# Nanobody variants against 7,8-dihydroneopterin aldolase

Target, 7,8-dihydroneopterin aldolase from Gammaproteobacteria: MDSILIEGLEVDTIIGVHEHERNNRQPVVIDLELSVDITAAAQSDNLGDTVSYGDIARAVTALVEESRYQLVETLAERIATMVLADFDVEGVRVKVAKPAAVPNARTVAVSIERSA

Starting nanobody, numbered sequentially along the chain: QVQLQESGGGLVQPGGSLRLSCAASGSVSSIMLMGWYRQPPGKQREWVATIGSSGKAYYADSVKGRFAISRDNAKNTVYLQMNDLKPEDTAVYYCNARTDYDTSWGQGTQVTVSS

Structure prediction before any mutation:
Amino acid sequence: MDSILIEGLEVDTIIGVHEHERNNRQPVVIDLELSVDITAAAQSDNLGDTVSYGDIARAVTALVEESRYQLVETLAERIATMVLADFDVEGVRVKVAKPAAVPNARTVAVSIERSA
Amino acid sequence: QVQLQESGGGLVQPGGSLRLSCAASGSVSSIMLMGWYRQPPGKQREWVATIGSSGKAYYADSVKGRFAISRDNAKNTVYLQMNDLKPEDTAVYYCNARTDYDTSWGQGTQVTVSS
């Protein structure tokens, strides 16, 4: 299955279990891989034959910015559920990273894959 | 549970305006996001606009600059002001509300843009 990638969406949100995390926004980085057949759009060059990745990125940004989950696993699940429910894609792989979660690590992330 | 009631749809000429309303009831304190979606004839439902509890609004490219979403938290109501309407805006418009774990949808209201 072909895919469209949206990489590096940086969004400030409330995420984590610690008291300082409950009260202070921190950035998370979202990557999305959208499973969608791009054959029709590639052949026709018609905007109507493709999924709007800009709209998906904005909708995901809205969800993440307003969320207050404790676990990145929960946030990733909610992103996947919304994308599959609201947009015409066959599947989505969602990565949610907390770059500052472990001082001596480049990042800590969860990655999930869900299909329609 | 959250229950949603849309209103304000109708028939309008191209270039015209309509204002949709969506009143929320039930467990309204749990609502994180409210939004508008639309289903054009013969097509899948598509996202139109979303507003958070902070009042920050997000729009699909197809409606940016023409539509405005707003929220009255005291009335638990979200509005969609639709200006410069085009035949392509013809659809059933649905309101939704997202809580931490659930999404609730309204019944939809028909908007028809026709000369």

All structures and effects on binding described here were computed by a structure prediction model rather than measured.

## CDR2 and the target helix around Ala62

Our model estimated that G52W greatly diminished binding. The binder's Gly52, in CDR2, had only grazed the target's Glu66, and with tryptophan there the model could not place the nanobody reliably. Glycine has no side chain and tolerates unusual backbone angles, so a large indole probably either crowded the helix or distorted the loop. The starting design remained the parent.

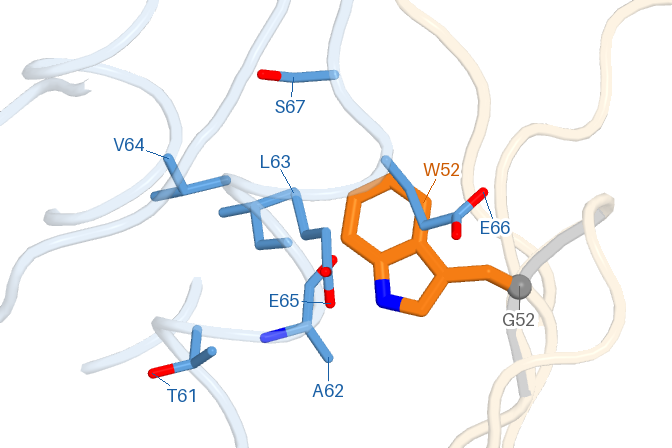
G52W laid onto the parent's pose near target Ala62, Glu65 and Glu66, with the old side chain gray, the new one orange and target residues blue. In every panel, a dashed line is a polar contact in that particular model; the text counts only contacts that most of the models share.

The interaction between the target and the Y58A variant was predicted to suffer badly. The binder's Tyr58, also in CDR2, had rested against target Ala62 and hydrogen-bonded to Glu65. Alanine removed both ring and hydroxyl, and no dependable binding mode remained. This marked the side chain as important without showing which part of it mattered.

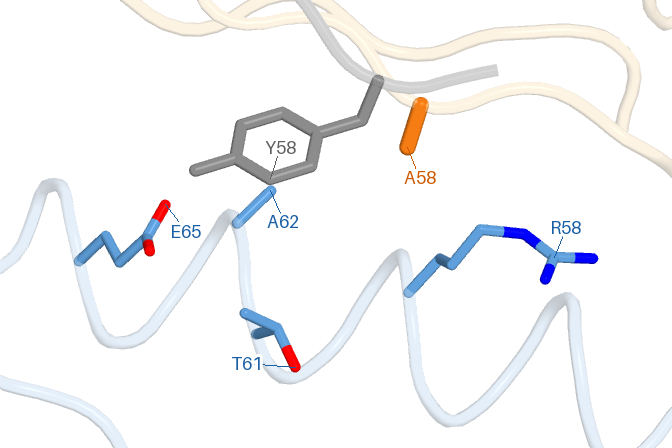
Y58A beside target Arg58, Thr61, Ala62 and Glu65.

With S53L/Y101Q introduced, the predicted affinity held steady, and the parent was kept. Leucine at binder position 53 gave up the serine's side-chain hydrogen bond to target Glu66 but preserved the backbone one. In CDR3, Gln101 was as marginal to target Arg78 as the tyrosine had been. Neither original side chain appeared essential.

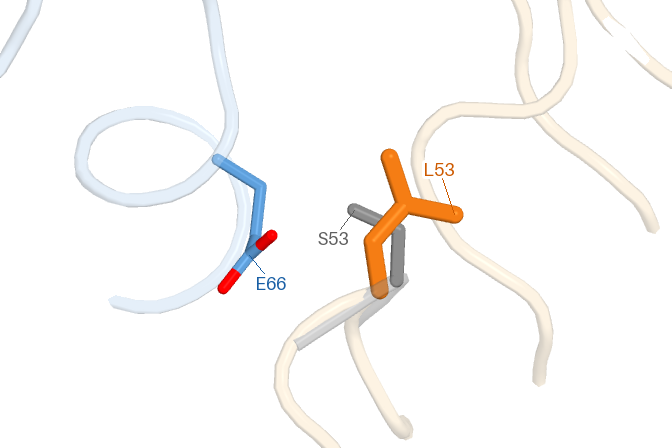
S53L next to target Glu66.

Our model estimated that S54K/Y101E did not appreciably change binding, so it was not adopted. The binder's Ser54 had hydrogen-bonded to target Glu66, whereas the lysine found no lasting partner, and binder Met32 lost contact with target Ser67. Glu101 stayed at the fringe of target Arg78. Both mutations put a complementary charge near a target residue, yet neither made a salt bridge.

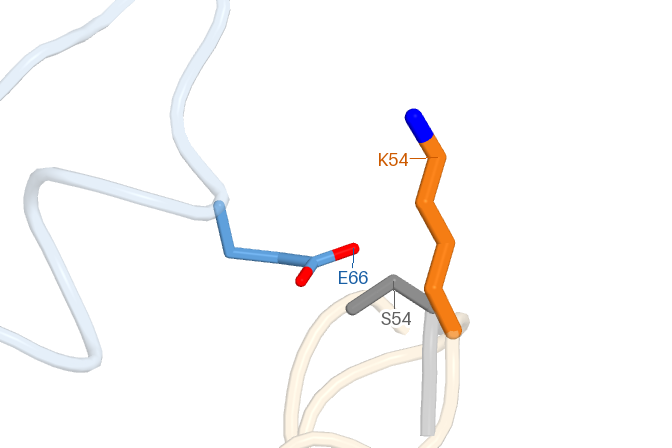
S54K next to target Glu66.

The interaction with the G52H/K56R/Y58N variant was predicted to weaken sharply. In the parent, Gly52 lay near target Glu66, Lys56 formed a salt bridge with target Glu65, and Tyr58 covered target Ala62. The variant's placement was too uncertain to assign contacts. Arginine conserved the charge at 56, so added bulk at 52 and the missing ring at 58 were the likelier causes.

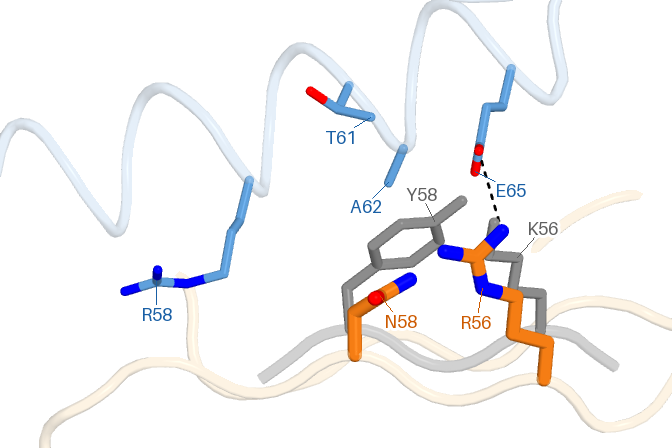
Y58N and K56R near target Thr61, Ala62 and Glu65.

With Y58R introduced, the computed affinity fell steeply, and the model settled on no clear arrangement. In principle, arginine could have replaced the tyrosine's hydrogen bond to target Glu65 with a salt bridge. However, a flexible, charged chain is a poor cover for the methyl group of target Ala62, and the target's own Arg58 nearby may have repelled it.

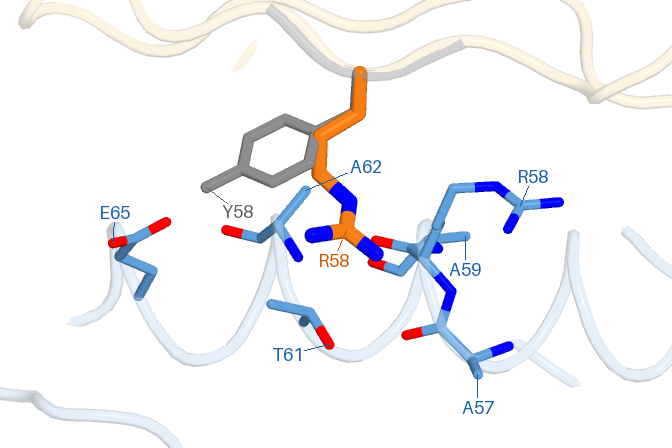
Y58R laid onto the parent's pose near target Arg58, Ala62 and Glu65.

Our model estimated that Y58R/R98K also reduced binding severely, leaving the complex poorly defined. The binder's Arg98, in CDR3, had lain against target Met82 and formed a salt bridge with Asp86. Lysine kept the positive charge, but Y58R alone had already caused a large loss, so the variant revealed little about position 98.

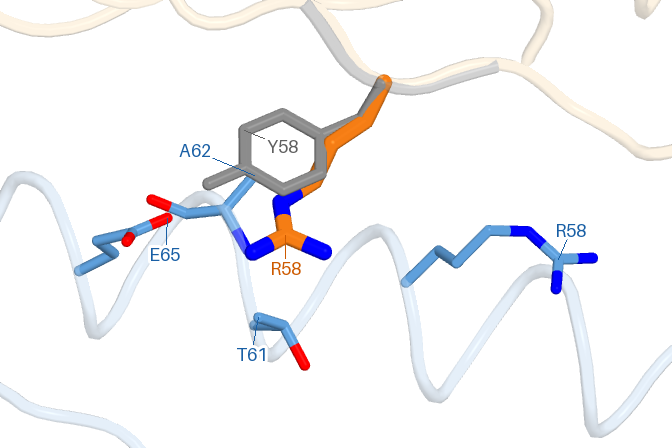
Y58R laid onto the parent's pose beside target Thr61, Ala62 and Glu65.

## CDR3 and the surface from Tyr69 to Asp86

The interaction between the target and the T50K/Y59F/D100P variant was predicted to suffer heavily. In the parent, binder Thr50 touched target Ala62, and the backbone of binder Tyr59 hydrogen-bonded to target Arg58. Binder Asp100 leaned on target Tyr69 and made backbone hydrogen bonds to Tyr69 and Arg78. The variant could not be docked with confidence. Phenylalanine should leave a backbone bond intact, so suspicion fell on the lysine, a long cation facing a small nonpolar residue, and on the proline, which restricts the backbone and lacks an amide hydrogen.

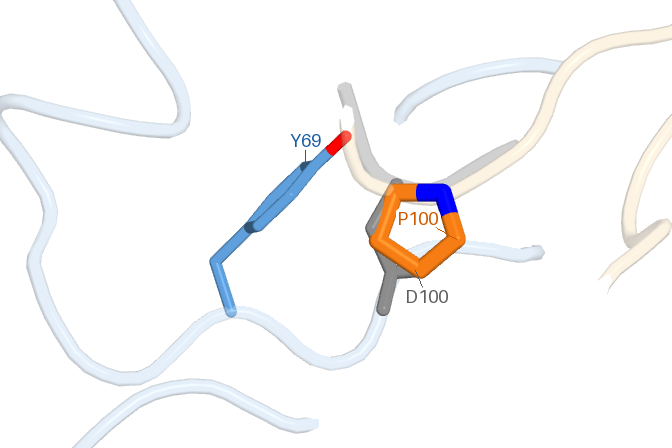
D100P laid onto the parent's pose beside target Tyr69.

With D100N introduced, the predicted affinity dropped a long way, and no trustworthy pose emerged. Asparagine is nearly the same shape as aspartate and could have made the same backbone bonds to target Tyr69 and Arg78, so the contacts did not explain the loss. The negative charge may have mattered, either near target Arg78 or in shaping CDR3.

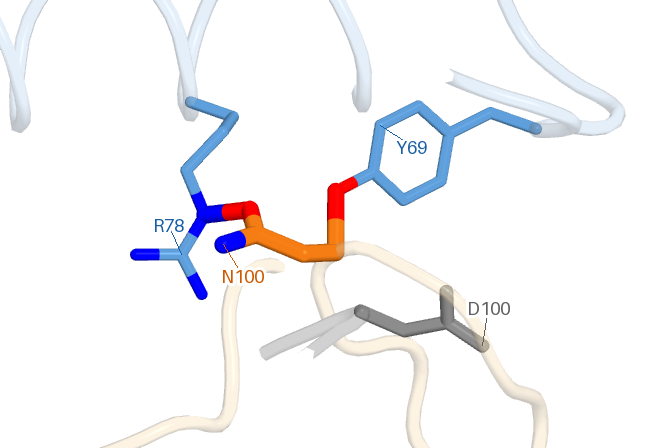
D100N beside target Tyr69 and Arg78.

Our model estimated that M32R/R98S/Y101D strongly diminished binding, again without a well-defined complex. The binder's Met32, in CDR1, had nestled against target Glu66 and Ser67, and arginine brought a positive charge toward the neighboring Arg68. Ser98 was probably too short to reproduce the arginine's contacts with target Met82 and Asp86. Position 101 had tolerated an acid before, which made the other two mutations more suspect.

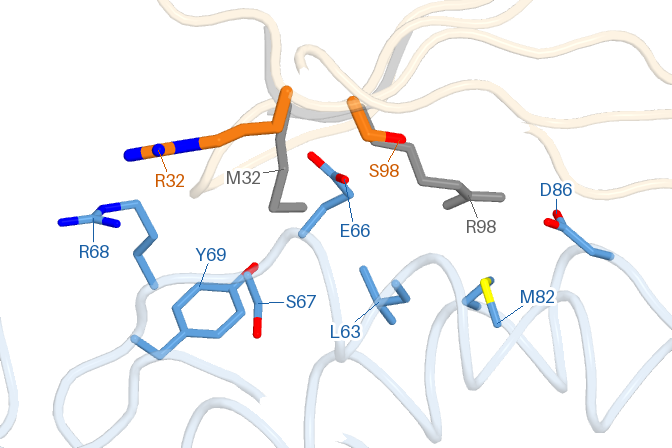
M32R and R98S laid onto the parent's pose near target Glu66, Ser67, Arg68, Met82 and Asp86.

The interaction between the target and the R98H variant was predicted to benefit, and this variant became the parent. Histidine stayed against target Met82 and exchanged the salt bridge to Asp86 for a hydrogen bond. Binder Asn96 also bonded to Asp86, the Ser54 backbone bonded to target Glu66, and Tyr58 settled against target Glu65. Meanwhile, binder Met32, Lys56 and Asp61 lost some contact with target Glu66, Glu65 and Asp55, respectively. The salt bridge was evidently dispensable, and a more compact residue may have let the nanobody seat better.

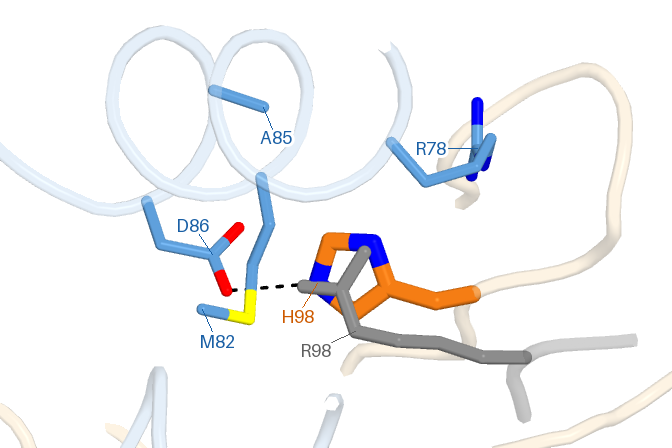
R98H among target Arg78, Met82, Ala85 and Asp86.

## CDR1 and CDR2 along Thr61 to Tyr69

With Y58K introduced into this parent, the modelled affinity fell sharply. The binder's Tyr58 had been lying against target Ala62 and Glu65 and hydrogen-bonding to Glu65 and Glu66. Lysine, like arginine, gave no reliable pose. Even beside these glutamates, a positive charge seemed no substitute for a flat ring.

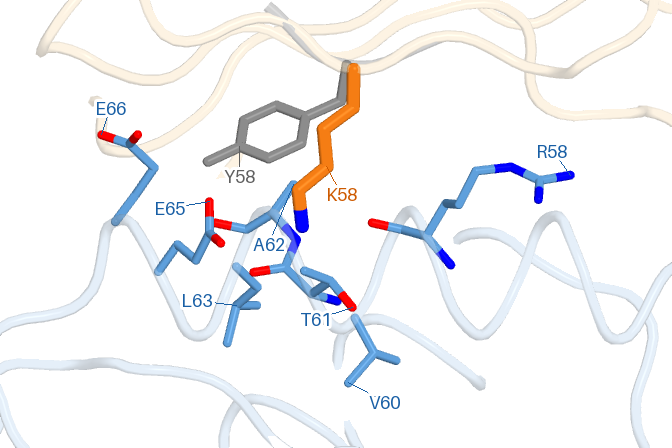
Y58K laid onto the parent's pose near target Ala62, Glu65 and Glu66.

Our model estimated that L33T/S53L/Y58G weakened binding greatly, and the nanobody's position became uncertain. Binder Leu33, in CDR1, had contacted target Leu63 and Glu66, and threonine offered less nonpolar surface. Ser53 hardly reached Glu66 in this parent, and leucine had been tolerated there before. Stripping the side chain from position 58 could have accounted for the loss by itself, as Y58A suggested.

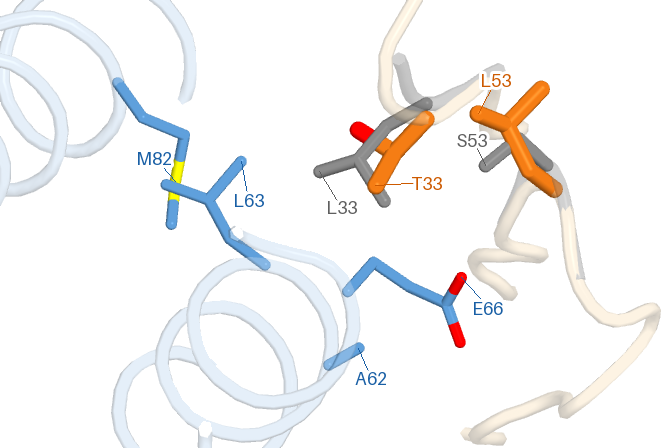
L33T and S53L near target Ala62, Leu63 and Glu66.

The interaction with the L33I/K56R/Y58F variant was predicted to improve, and all three mutations were carried forward. Binder Ile33 kept the contacts with target Leu63 and Glu66 and added Ala62, while Arg56 maintained the salt bridge to target Glu65. Phe58 gave up the tyrosine's hydrogen bonds and lay across target Thr61 and Ala62. Elsewhere, binder Ser53 regained a bond to Glu66, the Ser54 backbone lost one, and Asp100 bonded to target Tyr69 through backbone rather than side chain. No single mutation could be credited, but the hydroxyl at 58 was not required in this setting.

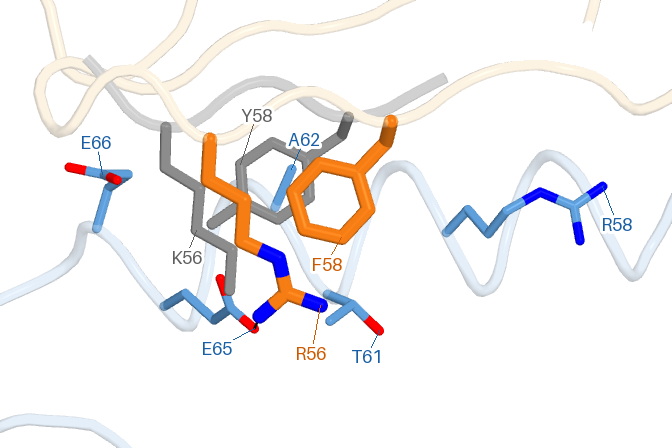
Y58F and K56R along target Thr61, Ala62, Glu65 and Glu66.

With S53T/F58Y/H98Y introduced, the predicted affinity declined steeply, although the contacts looked reasonable. Binder Thr53 bonded to target Glu66 as serine had, and Tyr58 kept the phenylalanine's contacts while restoring the hydrogen bond to Glu65. Tyr98 still engaged target Met82 and Asp86 and also reached Leu63. However, binder Asn96 and Trp105 both lost contact with Asp86, and binder Asp61 approached the like-charged target Asp55. The larger ring at 98 may have displaced its neighbors, though it was not tested alone.

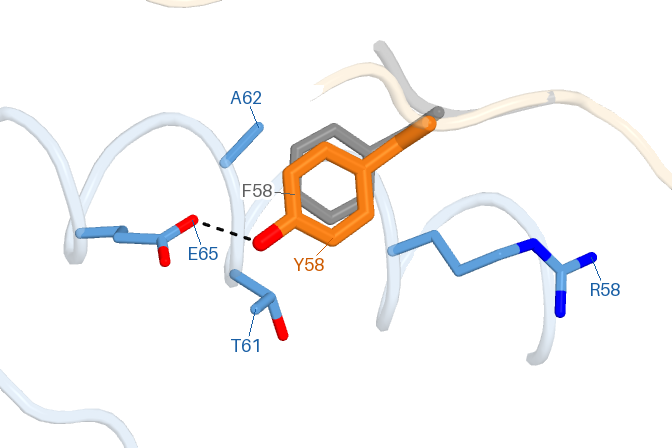
F58Y beside target Thr61, Ala62 and Glu65.

Our model estimated that M32R/I33L diminished binding by a wide margin. Binder Met32 had spread over target Leu63, Glu66, Ser67 and Tyr69, whereas arginine left that patch and lay against the like-charged Arg68. Leu33 touched the same residues as isoleucine. Binder Ser54 and Asn96 lost hydrogen bonds to target Glu66 and Asp86, and His98 lost target Met82. Arginine was the more plausible cause, since it traded snug contact for repulsion.

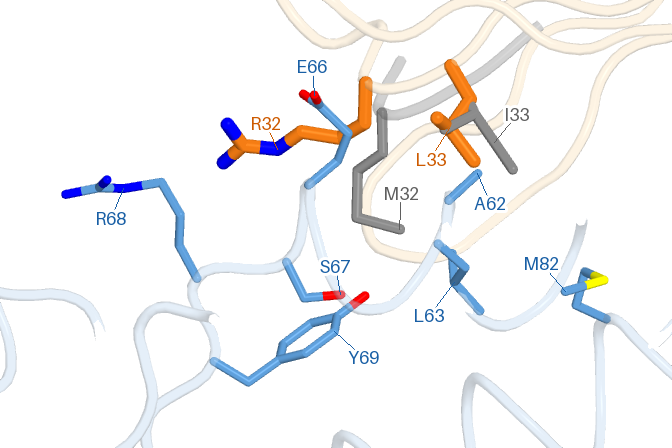
I33L and M32R near target Leu63, Glu66, Ser67, Arg68 and Tyr69.

The interaction between the target and the M32L/D100E variant was predicted to strengthen, making it the new parent. Binder Leu32 remained on target Leu63, Glu66 and Ser67 but did not reach Tyr69. Glu100 kept the backbone bond to Tyr69 and lost the one to Arg78. The binder's Ser54 backbone regained target Glu66, and Phe58 added contact with Glu65. The mutated residues themselves made fewer contacts, so the gain may have come from a better overall fit. Both conserved their chemistry, nonpolar at 32 and acidic at 100.

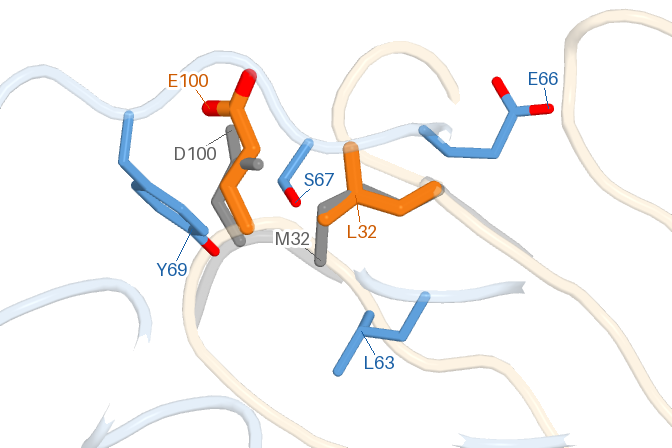
M32L and D100E near target Leu63, Glu66, Ser67 and Tyr69.

## Binder positions 53, 58 and 98

With S53D/H98D introduced, the computed affinity rose, and both mutations were retained. Binder Asp53 bonded to target Glu66 through its backbone, where serine had used its side chain. Asp98 stayed on target Met82 and formed a salt bridge with Arg78, although it now sat near the like-charged Asp86 instead of bonding to it. The backbones of binder Thr99 and Asp102 also bonded to Arg78, and framework Arg45 reached the backbone of target Asp86. Binder Thr50 and Phe58 lost contact with target Ala62 and Glu65, respectively. Gathering CDR3 around Arg78 probably outweighed these costs, though Asp53 may have contributed.

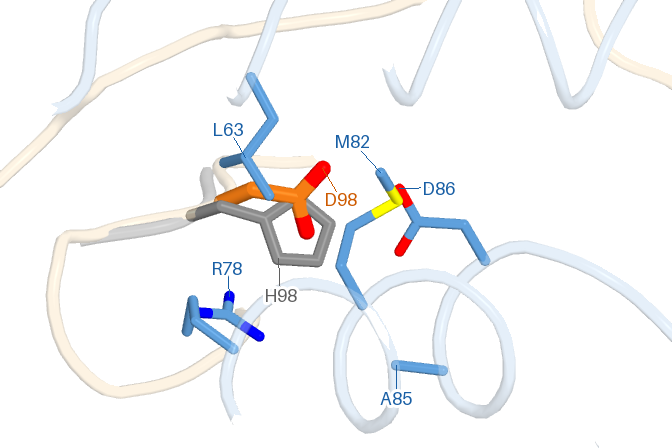
H98D among target Arg78, Met82 and Asp86.

Our model estimated that F58V/D98E reduced binding, and it was not adopted. Binder Val58 no longer covered target Thr61 and Ala62 and only brushed the target's Arg58. Glu98 reproduced the aspartate's relationships with target Arg78, Met82 and Asp86. The missing ring was therefore the likelier cause, suggesting that nonpolar character alone was insufficient at 58.

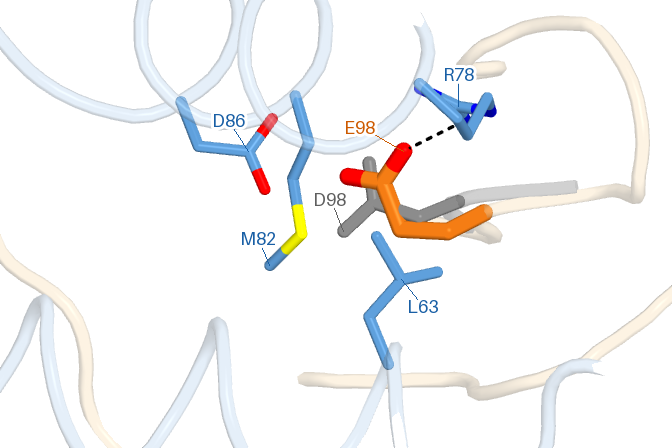
D98E among target Arg78, Met82 and Asp86.

## The whole complex

The best design was the S53D/H98D variant, which differed from the start by M32L/L33I/S53D/K56R/Y58F/R98D/D100E. Its interface was modelled with confidence, and it was predicted to bind far better than the starting nanobody.

Final sequence: QVQLQESGGGLVQPGGSLRLSCAASGSVSSILIMGWYRQPPGKQREWVATIGDSGRAFYADSVKGRFAISRDNAKNTVYLQMNDLKPEDTAVYYCNADTEYDTSWGQGTQVTVSS

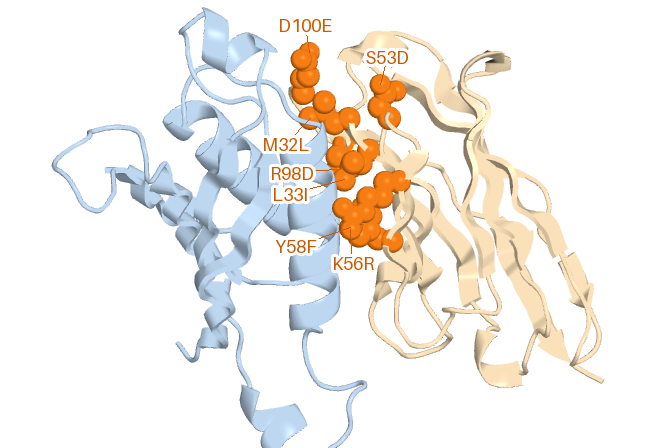
The final complex, with the target pale blue, the binder pale orange and side chains that differ from the start shown as orange spheres.

## What the target wants

Along the target helix from Asp55 to Glu66, the predictions favored an aromatic ring at binder position 58 over Thr61 and Ala62, with phenylalanine in the best design. They also favored nonpolar residues at 32 and 33 against target Leu63. A cation at 56 paired with target Glu65, while the backbone at 53 and 54 bonded to Glu66. Side chains at 53, 54 and 101 appeared forgiving.

Around target Arg78 and Met82, the predictions favored a compact residue at 98, either histidine or an aspartate that paired with Arg78, along with an acid at 100 and backbone bonds from CDR3. The unmutated framework completed the interface. Binder Tyr37, Arg45 and Trp105 joined CDR3's Asn96 around target Asp86, and Trp47 lay against target Asp55, Arg58 and Phe87.

The predictions disfavored every nonaromatic residue tried at 58, bulk at 52, and asparagine at 100. Arginine at 32, tyrosine at 98, lysine at 50 and proline at 100 also looked risky, although each was tried only alongside other mutations.